Mutations in an antibody Fv directed at a cupin protein

The target is a cupin type-2 domain-containing protein: MKVIHPQDAQFFMDGPEVCRQYIATEKITFGTSTLLPGQTGGTDPGHGEGHEIFYCSRGHVAVFNRDSEKYYELREGDILLIEEGEPHQISNIGTETAVITWSCAPHA

The starting Fv, numbered sequentially along each chain, is: VH: QVQLQESGPGLVKPSQTLSLTCSFSGFSSRFLSMDAGWIRQPSGKGLEWLAHIFLDDLKRYNPSLKSRLTISKDTSKNQVSLKITSVTAADTAVYFCAHGIPKKRRFDYWGQGTLVTVSS VL: DIQMTQSTSSLSASVGDRVTITCRASQSISKYLNWYQQKPGKAVKLLILYADVLQSGVPSRFSGSGSGTDYTLTISSLQQEDFATYFCQQSKSKPWTFGQGTKLEIK

Co-folded model of the target and the binder:
């Protein structure tokens, strides 16, 4: 067992989206994304060989699939299943900071 | 700003091992993995992806070259290295290192390349 | 392996022209396609990601389109600094592969 603390997460930007990757093994990734109100994150093409989940940990977001041209709203506690190859882009449509917890399996 | 710089031997004799190093700057060594790929370009030809090393030390190699390639990283020096064994004239190329934002399947930053000539 | 083909190796154009460069994959790559610009003595630059998304800092005269196996890069009004070699890259599956490049030259 291993505890990974927030200060040990790896930090990167995807447009205005603040990303923290806690886990990146061959079998799984895990991290969080933070968006301020009105921000839209970077376009993600999807994961061609795996699934991803979004868990809305805080706030209110819309997730856009550019292939289907559909939006999926997530409020705190909602989970979105992103299947193989589904593109997605997160927008904070709420009035508070949004946090999305994500995990992809396997590692892309 | 992230910057990458390749270094290599310039000239290598056939059958020897080619060793290349990519040095990263403008890069937080504590947080950013050295997610790096190596790409080469023979004179007047297209680009060939050789290898990639990821955050979790996961390594991926071009299958046609896998038996001759070794990619590694030294996070204390902010360096990623590539070795190619048993080189021939076909390995003469400009060698690039490149870095992509994790998970994004692209190369956002490239070095300027280093020429390696394999010749007797 | 997925092969990437740029059917035109060299293209001549004048400043102000609209230029289209094509790229074909040997199988569907589902918009996992990036475009890069290469100039001699300079670092390669990422222009377009995921078929049609413009990289930050890239002029809006560049655009990408396509799906399945067929993809295009368009420069709407060619500028002097746009004379370079352009290549596509699929990121659907490893090994990631590149087109052979299209050199854009002054007419």
């Amino acid at each position: 067992m291993k505890v990974i603390h927030p200060q040990d997460a790896q930090f990167f930007m995807d447009g205005p989206e603040v990303c923290r990757q806690y886990i990146a093994t061959e079998k799984i990734t895990f991290g969080t994304s933070t968006l301020l109100p009105g921000q839209t994150g970077g376009t993600d093409p999807g994961h061609g060989e795996g699934h991803e989940i979004f868990y809305c940990s805080r706030g209110h977001v819309a997730v856009f699939n550019r292939d289907s041209e559909k939006y999926y709203e997530l409020r705190e506690g909602d989970i979105l299943l992103i299947e193989e190859g589904e593109p997605h882009q997160i927008s904070n449509i709420g009035t508070e900071t949004a946090v999305i917890t994500w995990s992809c399996a396997p590692h892309a | 700003q992230v910057q990458l710089q390749e270094s290599g031997p310039g000239l290598v004799k056939p059958s020897q091992t080619l060793s290349l190093t990519c040095s990263f700057s403008g890069f937080s060594s504590r947080f950013l993995s050295m997610d790096a790929g190596w790409i080469r370009q023979p004179s007047g030809k297209g680009l060939e992806w050789l290898a990639h090393i990821f955050l979790d030390d996961l390594k991926r190699y071009n299958p046609s070259l896998k038996s001759r390639l070794t990619i590694s990283k030294d996070t204390s020096k902010n360096q990623v290295s590539l070795k190619i064994t048993s080189v021939t004239a076909a390995d003469t190329a400009v060698y690039f290192c490149a870095h992509g934002i994790p998970k994004k399947r692209r190369f956002d930053y490239w070095g300027q390349g280093t020429l390696v000539t394999v010749s007797s | 392996d997925i092969q990437m083909t740029q059917s035109t190796s060299s293209l001549s154009a004048s400043v102000g022209d609209r230029v289209t460069i094509t790229c074909r994959a040997s199988q569907s790559i589902s918009k996992y396609l990036n475009w890069y610009q290469q100039k001699p003595g300079k670092a390669v630059k990422l222009l377009i990601l995921y078929a049609d998304v413009l990289q930050s800092g890239v002029p809006s005269r560049f655009s990408g389109s396509g799906s399945g196996t067929d993809y295009t890069l368009t420069i709407s009004s060619l500028q002097q600094e746009d004379f370079a070699t352009y290549f596509c890259q699929q990121s659907k599956s490893k090994p990631w592969t590149f087109g052979q490049g299209t050199k854009l030259e002054i007419k």

All structures are computer models, and all binding effects are predicted from them rather than measured.

The first round mutates heavy-chain Arg30 to Ser, Phe31 to Asn and Leu55 to His. Of these, only Leu55 in CDR-H2 steadily touches the target, at Gln10, Gln21 and Ala24. The mutations are expected to lower affinity greatly, and the starting design remains the reference. The variant cannot be placed reliably on the target. A polar ring may suit the leucine's site poorly, but its effect is not isolated.

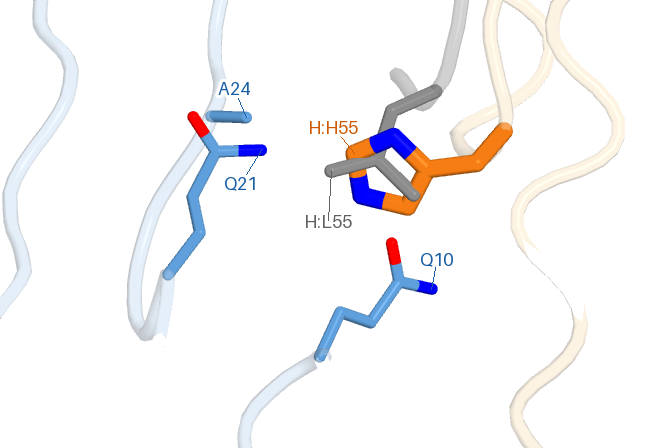
Heavy-chain Leu55 to His, overlaid on the earlier pose near target Gln10, Gln21 and Ala24, with the old side chain gray, the new orange and target residues blue. In every panel, a dashed line is a polar contact in that particular model; the text follows the consensus of the predictions, so the two can differ.

Round two changes heavy-chain Leu32 to Gly in CDR-H1 and Asp56 to Met in CDR-H2. The leucine grazes target Gln10, and the aspartate rests on target Ala24. With both mutations in place, predicted binding rises, and the variant becomes the reference. Met56 lies against target Ile23, a hydrophobic neighbour that probably suits it better than a carboxylate.

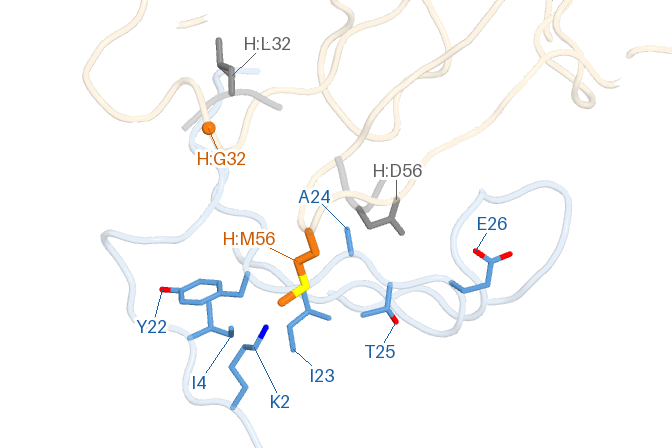
Heavy-chain Asp56 to Met and Leu32 to Gly, with target Tyr22, Ile23 and Ala24.

In round three the binder is altered by heavy-chain Arg30 to Leu, Ser33 to Ala and Met56 to Asp. Arg30 has no stable partner, Ser33 brushes target Gln10 and Phe11, and Met56 contacts target Ile23. The modelled grip loosens. Leu30 and Ala33 make no lasting contact, and Asp56 returns to target Ala24, so losing the methionine is a plausible cause.

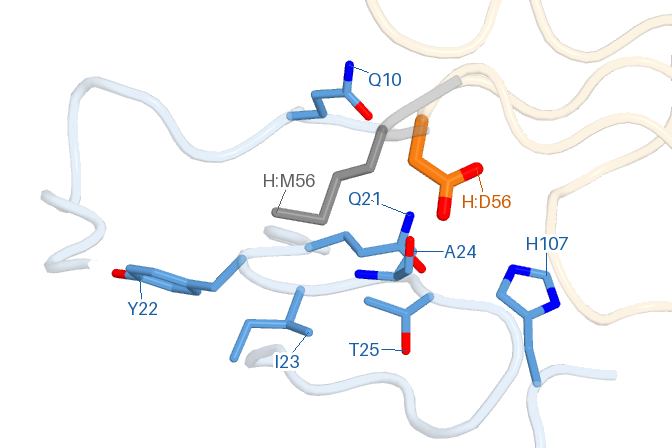
Heavy-chain Met56 to Asp, with target Ile23, Ala24 and Thr25.

Round four mutates heavy-chain Asp35 to His and Leu58 to Tyr. Asp35 hydrogen-bonds to target Gln10, while Leu58 meets target Glu26 and His107. Against the reference, computed binding is judged far worse. No dependable complex emerges; either ring may be too bulky for its site.

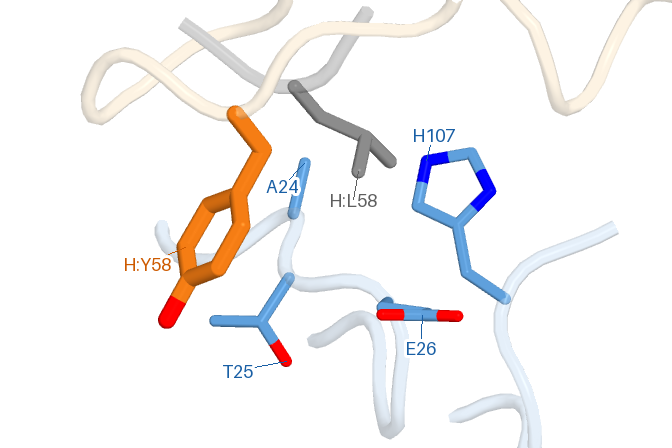
Heavy-chain Leu58 to Tyr, with target Glu26 and His107.

Round five combines heavy-chain Arg30 to Ile and Leu58 to Lys with light-chain Tyr50 to Leu. Arg30 is unengaged, Leu58 touches target Glu26 and His107, and Tyr50 in CDR-L2 covers target Thr43 and Pro45. These mutations render the binder much less potent in the prediction. Its placement is uncertain, so contacts cannot explain the loss.

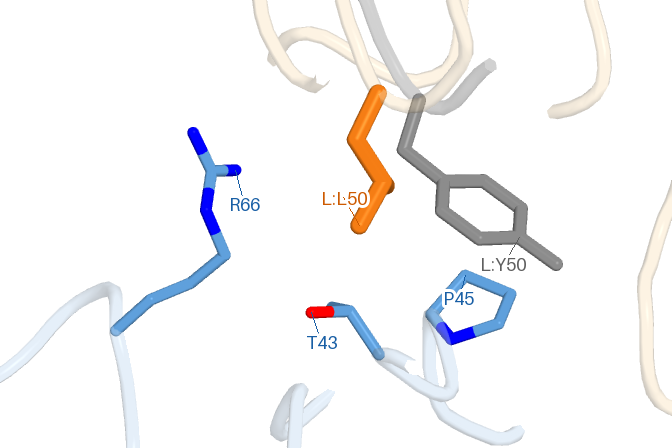
Light-chain Tyr50 to Leu, with target Thr43, Pro45 and Arg66.

Round six changes heavy-chain Lys103 to His in CDR-H3, where the lysine forms a salt bridge with target Glu52 and leans on target Trp102. The mutation is expected to leave affinity about the same and is not carried forward. The histidine touches target Phe12, Thr29 and Trp102 and hydrogen-bonds to target Gln21, which may offset the lost salt bridge.

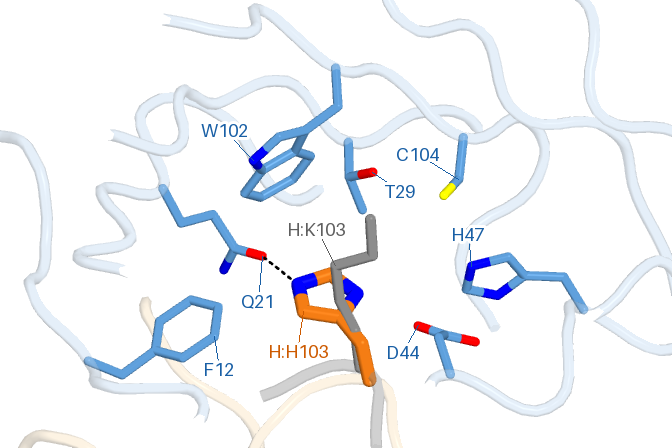
Heavy-chain Lys103 to His, with target Phe12, Gln21, Thr29 and Trp102.

Round seven tests heavy-chain Met56 to Asp alone, replacing the side chain that contacts target Ile23. With aspartate in place, predicted binding falls. Asp56 again sits against target Ala24. This supports a preference for a hydrophobic side chain here and suggests that methionine contributes to the gain in round two.

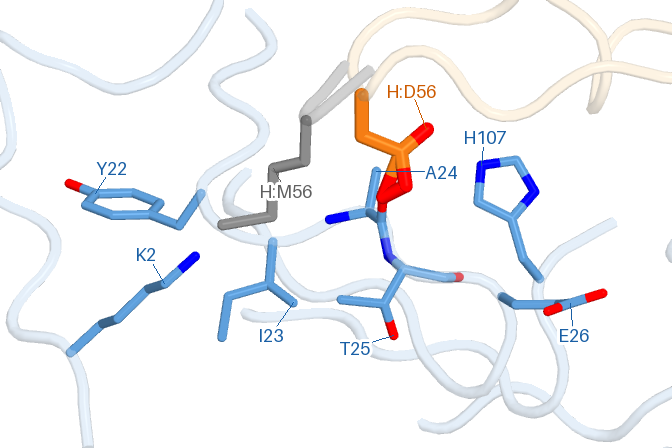
Heavy-chain Met56 to Asp, with target Tyr22, Ile23 and Ala24.

In round eight the binder receives heavy-chain Phe54 to Thr and Lys104 to Gly. Phe54 lies against target His107, and Lys104 forms salt bridges with target Asp14 and Asp44. Its hold on the target is predicted to weaken. Thr54 finds no steady partner, and Gly104 only skims target Pro45. Lost aromatic packing, lost charge pairing or both could be responsible.

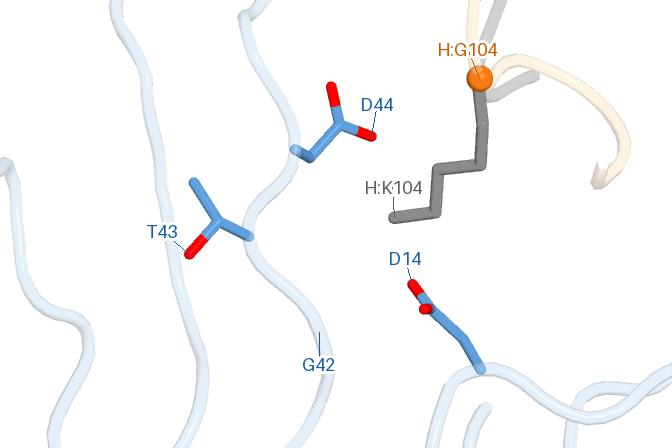
Heavy-chain Lys104 to Gly, with target Asp14 and Asp44.

Round nine joins heavy-chain Leu55 to Ile with light-chain Tyr50 to His and Asp52 to Tyr. Leu55 contacts target Gln10, Gln21 and Ala24, Tyr50 covers target Thr43 and Pro45, and Asp52 pairs with target Arg66. Modelled binding is judged worse than the reference's. Ile55 keeps the same partners, but His50 loses target Thr43, and Tyr52 trades the salt bridge for a hydrogen bond and packing. The light-chain losses may matter, though isoleucine's different shape could too.

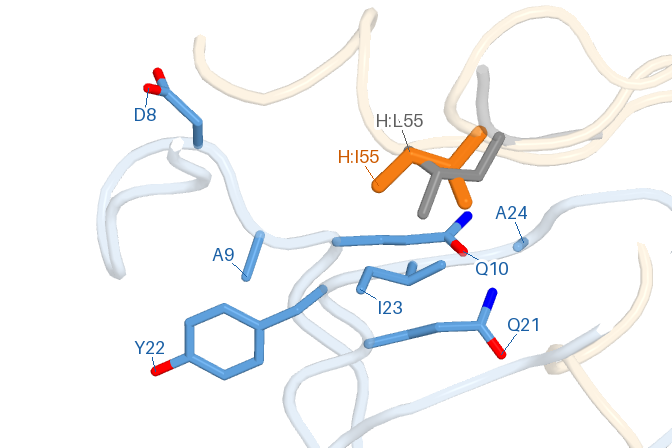
Heavy-chain Leu55 to Ile, with target Gln10, Gln21 and Ala24.

Round ten mutates heavy-chain Phe31 to Asn, at a CDR-H1 position without persistent target contact. This makes the binder more potent in the prediction and sets a new reference. Asn31 hydrogen-bonds to the backbone of target Gln7, while the backbones of heavy-chain Asn31 and Ser33 bond with that of target Phe11. The small amide probably helps seat the loop along this target strand, a benefit apparently masked in round one.

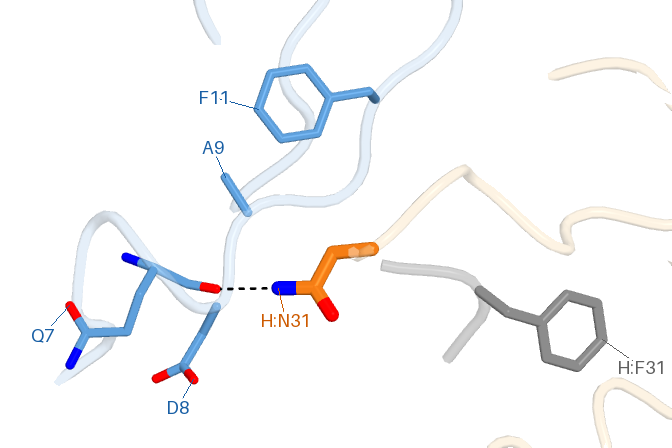
Heavy-chain Phe31 to Asn, with the old binder overlaid on the new pose near target Gln7 and Phe11.

Round eleven changes heavy-chain Asn31 to Val, replacing the residue bonded to target Gln7 and Phe11. The mutation is expected to reduce affinity. Val31 has no stable contact, and heavy-chain Ser33 also loses its backbone bond. Valine's side chain cannot hydrogen-bond, which may leave the loop less well anchored.

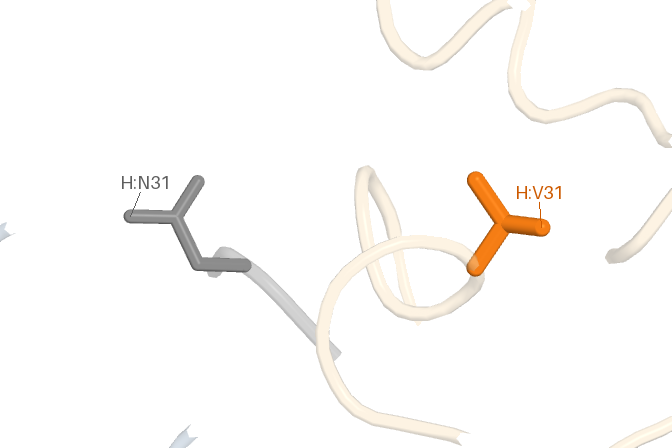
Heavy-chain Asn31 to Val, with the old binder overlaid on the new pose.

Round twelve mutates heavy-chain Gly32 to Tyr, Leu58 to Val and Arg105 to Lys. Gly32 scarcely reaches target Phe11, and Leu58 touches target Ala24, Thr25, Glu26 and His107. Arg105 engages the target by packing at Pro45, hydrogen-bonding to the Gly46 backbone and pairing with Glu49. With these mutations in place, predicted binding rises sharply, and the variant becomes the reference. Tyr32 lies against target Phe11 and Phe12, whereas Val58 gives up target Glu26 and Lys105 loses only the backbone bond. The added aromatic packing is a likely contributor, although the three effects are not separated.

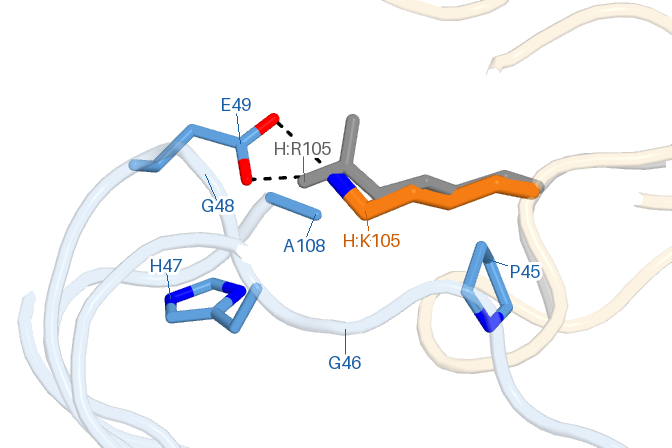
Heavy-chain Arg105 to Lys, with target Pro45, Gly46 and Glu49.

In round thirteen the binder is altered by heavy-chain Ser29 to Tyr and Arg60 to Asn, and light-chain Tyr50 to Phe. Ser29 touches target Phe11, and Arg60 pairs with target Glu26 and bonds to the target's Ala108 backbone. Tyr50 now contacts target Pro45, Pro87 and Asp67, hydrogen-bonding to the aspartate. The computed grip loosens greatly. Tyr29 adds target Met13, but Asn60 disengages and Phe50 lacks the hydrogen bond, so the polar losses may outweigh the added packing.

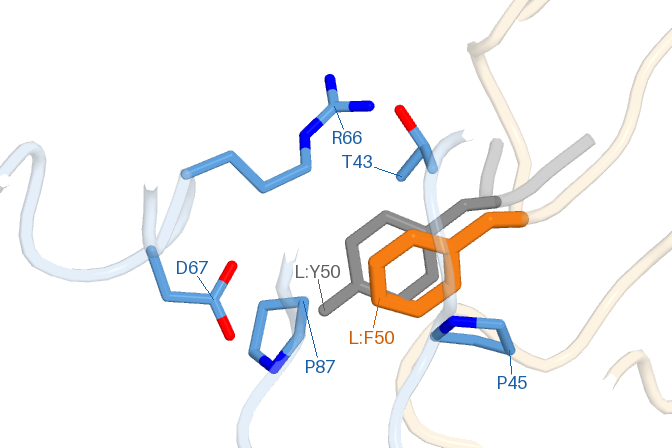
Light-chain Tyr50 to Phe, with target Pro45, Arg66, Asp67 and Pro87.

Round fourteen returns heavy-chain Asn31 to Phe and Lys105 to Arg. Asn31 bonds to target Gln7 and Phe11, and Lys105 meets target Pro45 and Glu49. Compared with the reference, predicted binding is judged worse. Phe31 keeps the backbone bond to target Phe11 but loses target Gln7, while Arg105 regains target Gly46. The missing asparagine amide would fit rounds ten and eleven, though a cost from arginine is not excluded.

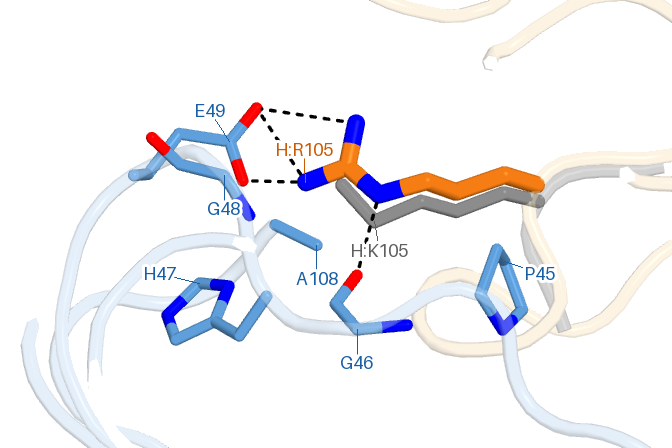
Heavy-chain Lys105 to Arg, with target Pro45, Gly46 and Glu49.

Round fifteen changes heavy-chain Leu55 to Phe, where leucine contacts target Gln10 and the strand from Gln21 to Ala24. The mutation is predicted to render the binder less potent. Phe55 keeps those partners, but heavy-chain Val58 loses target Ala24, and heavy-chain His99 and Asp108 lose target Phe12. The larger ring may push other parts of the interface apart.

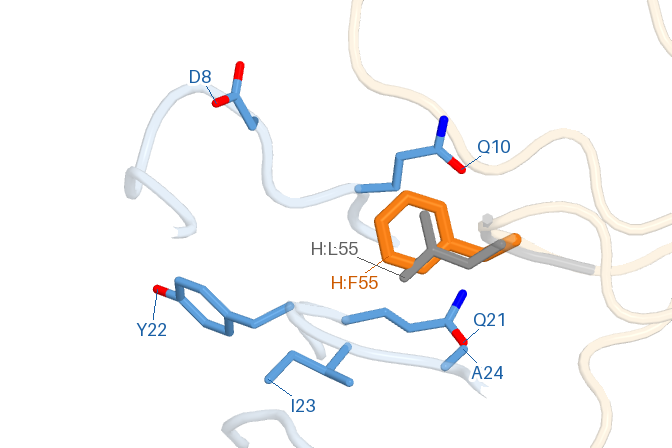
Heavy-chain Leu55 to Phe, with target Gln10 and Gln21 through Ala24.

Round sixteen combines heavy-chain Asp35 to Ile and Arg60 to Tyr with light-chain Tyr32 to Arg. Asp35 now hydrogen-bonds to target Gln21, Arg60 holds target Glu26 and Ala108, and Tyr32 bonds to the target backbone at Pro45 and Gly46. The mutations are expected to lower affinity severely. Ile35 makes only glancing contact and Tyr60 none that lasts, while light-chain Arg32 gains a salt bridge to target Asp67. As in round thirteen, removing heavy-chain Arg60 is a possible cause among several.

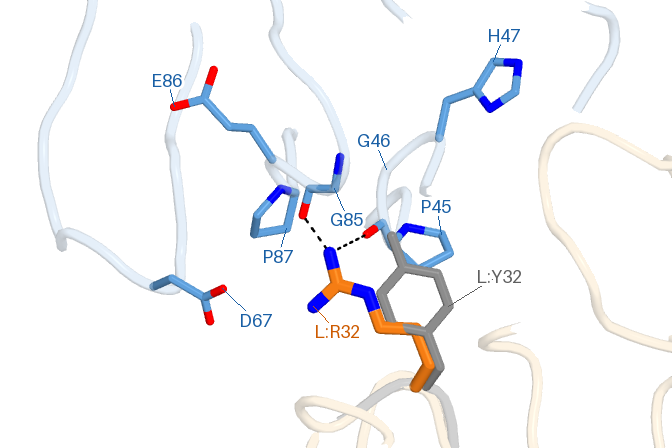
Light-chain Tyr32 to Arg, with target Pro45, Gly46, Asp67 and Gly85.

The best design is that of round twelve, predicted to bind far better than the start. It carries heavy-chain Phe31 to Asn, Leu32 to Tyr, Asp56 to Met, Leu58 to Val and Arg105 to Lys: VH: QVQLQESGPGLVKPSQTLSLTCSFSGFSSRNYSMDAGWIRQPSGKGLEWLAHIFLMDVKRYNPSLKSRLTISKDTSKNQVSLKITSVTAADTAVYFCAHGIPKKKRFDYWGQGTLVTVSS VL: DIQMTQSTSSLSASVGDRVTITCRASQSISKYLNWYQQKPGKAVKLLILYADVLQSGVPSRFSGSGSGTDYTLTISSLQQEDFATYFCQQSKSKPWTFGQGTKLEIK

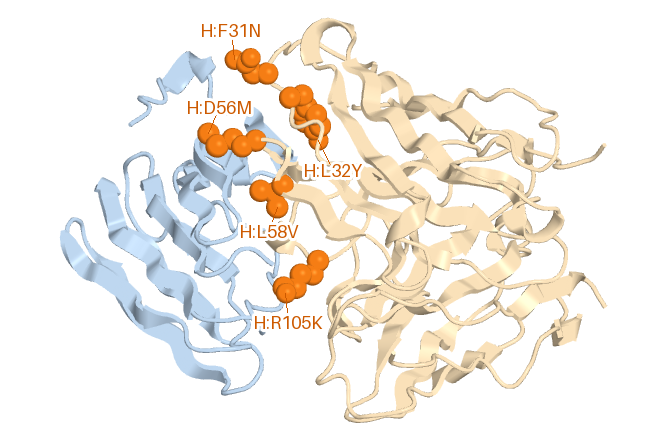
The whole final complex, with the target pale blue, the binder pale orange and side chains that differ from the start as orange spheres.

The predictions favor a heavy chain that fits closely along the target's strands. Single mutations support a hydrogen-bonding Asn31 near target Gln7, a hydrophobic Met56 on target Ile23, and Leu55 over a larger ring. Combined mutations suggest an aromatic heavy-chain Tyr32 against target Phe11 and Phe12, with heavy-chain Phe54 and a compact Val58 beside target His107.

Around this packing, the models favor complementary charges: heavy-chain Arg60 for target Glu26, heavy-chain Lys104 for target Asp14 and Asp44, heavy-chain Lys105 for target Glu49, and light-chain Asp52 for target Arg66. Heavy-chain Asp35 and light-chain Tyr32 and Tyr50 supply hydrogen bonds. None of these positions is tested alone, and heavy-chain Lys103, which is, tolerates histidine. The predictions argue against phenylalanine or valine at heavy-chain 31, added bulk at heavy-chain 55, aspartate at heavy-chain 56, and removing several established polar contacts at once.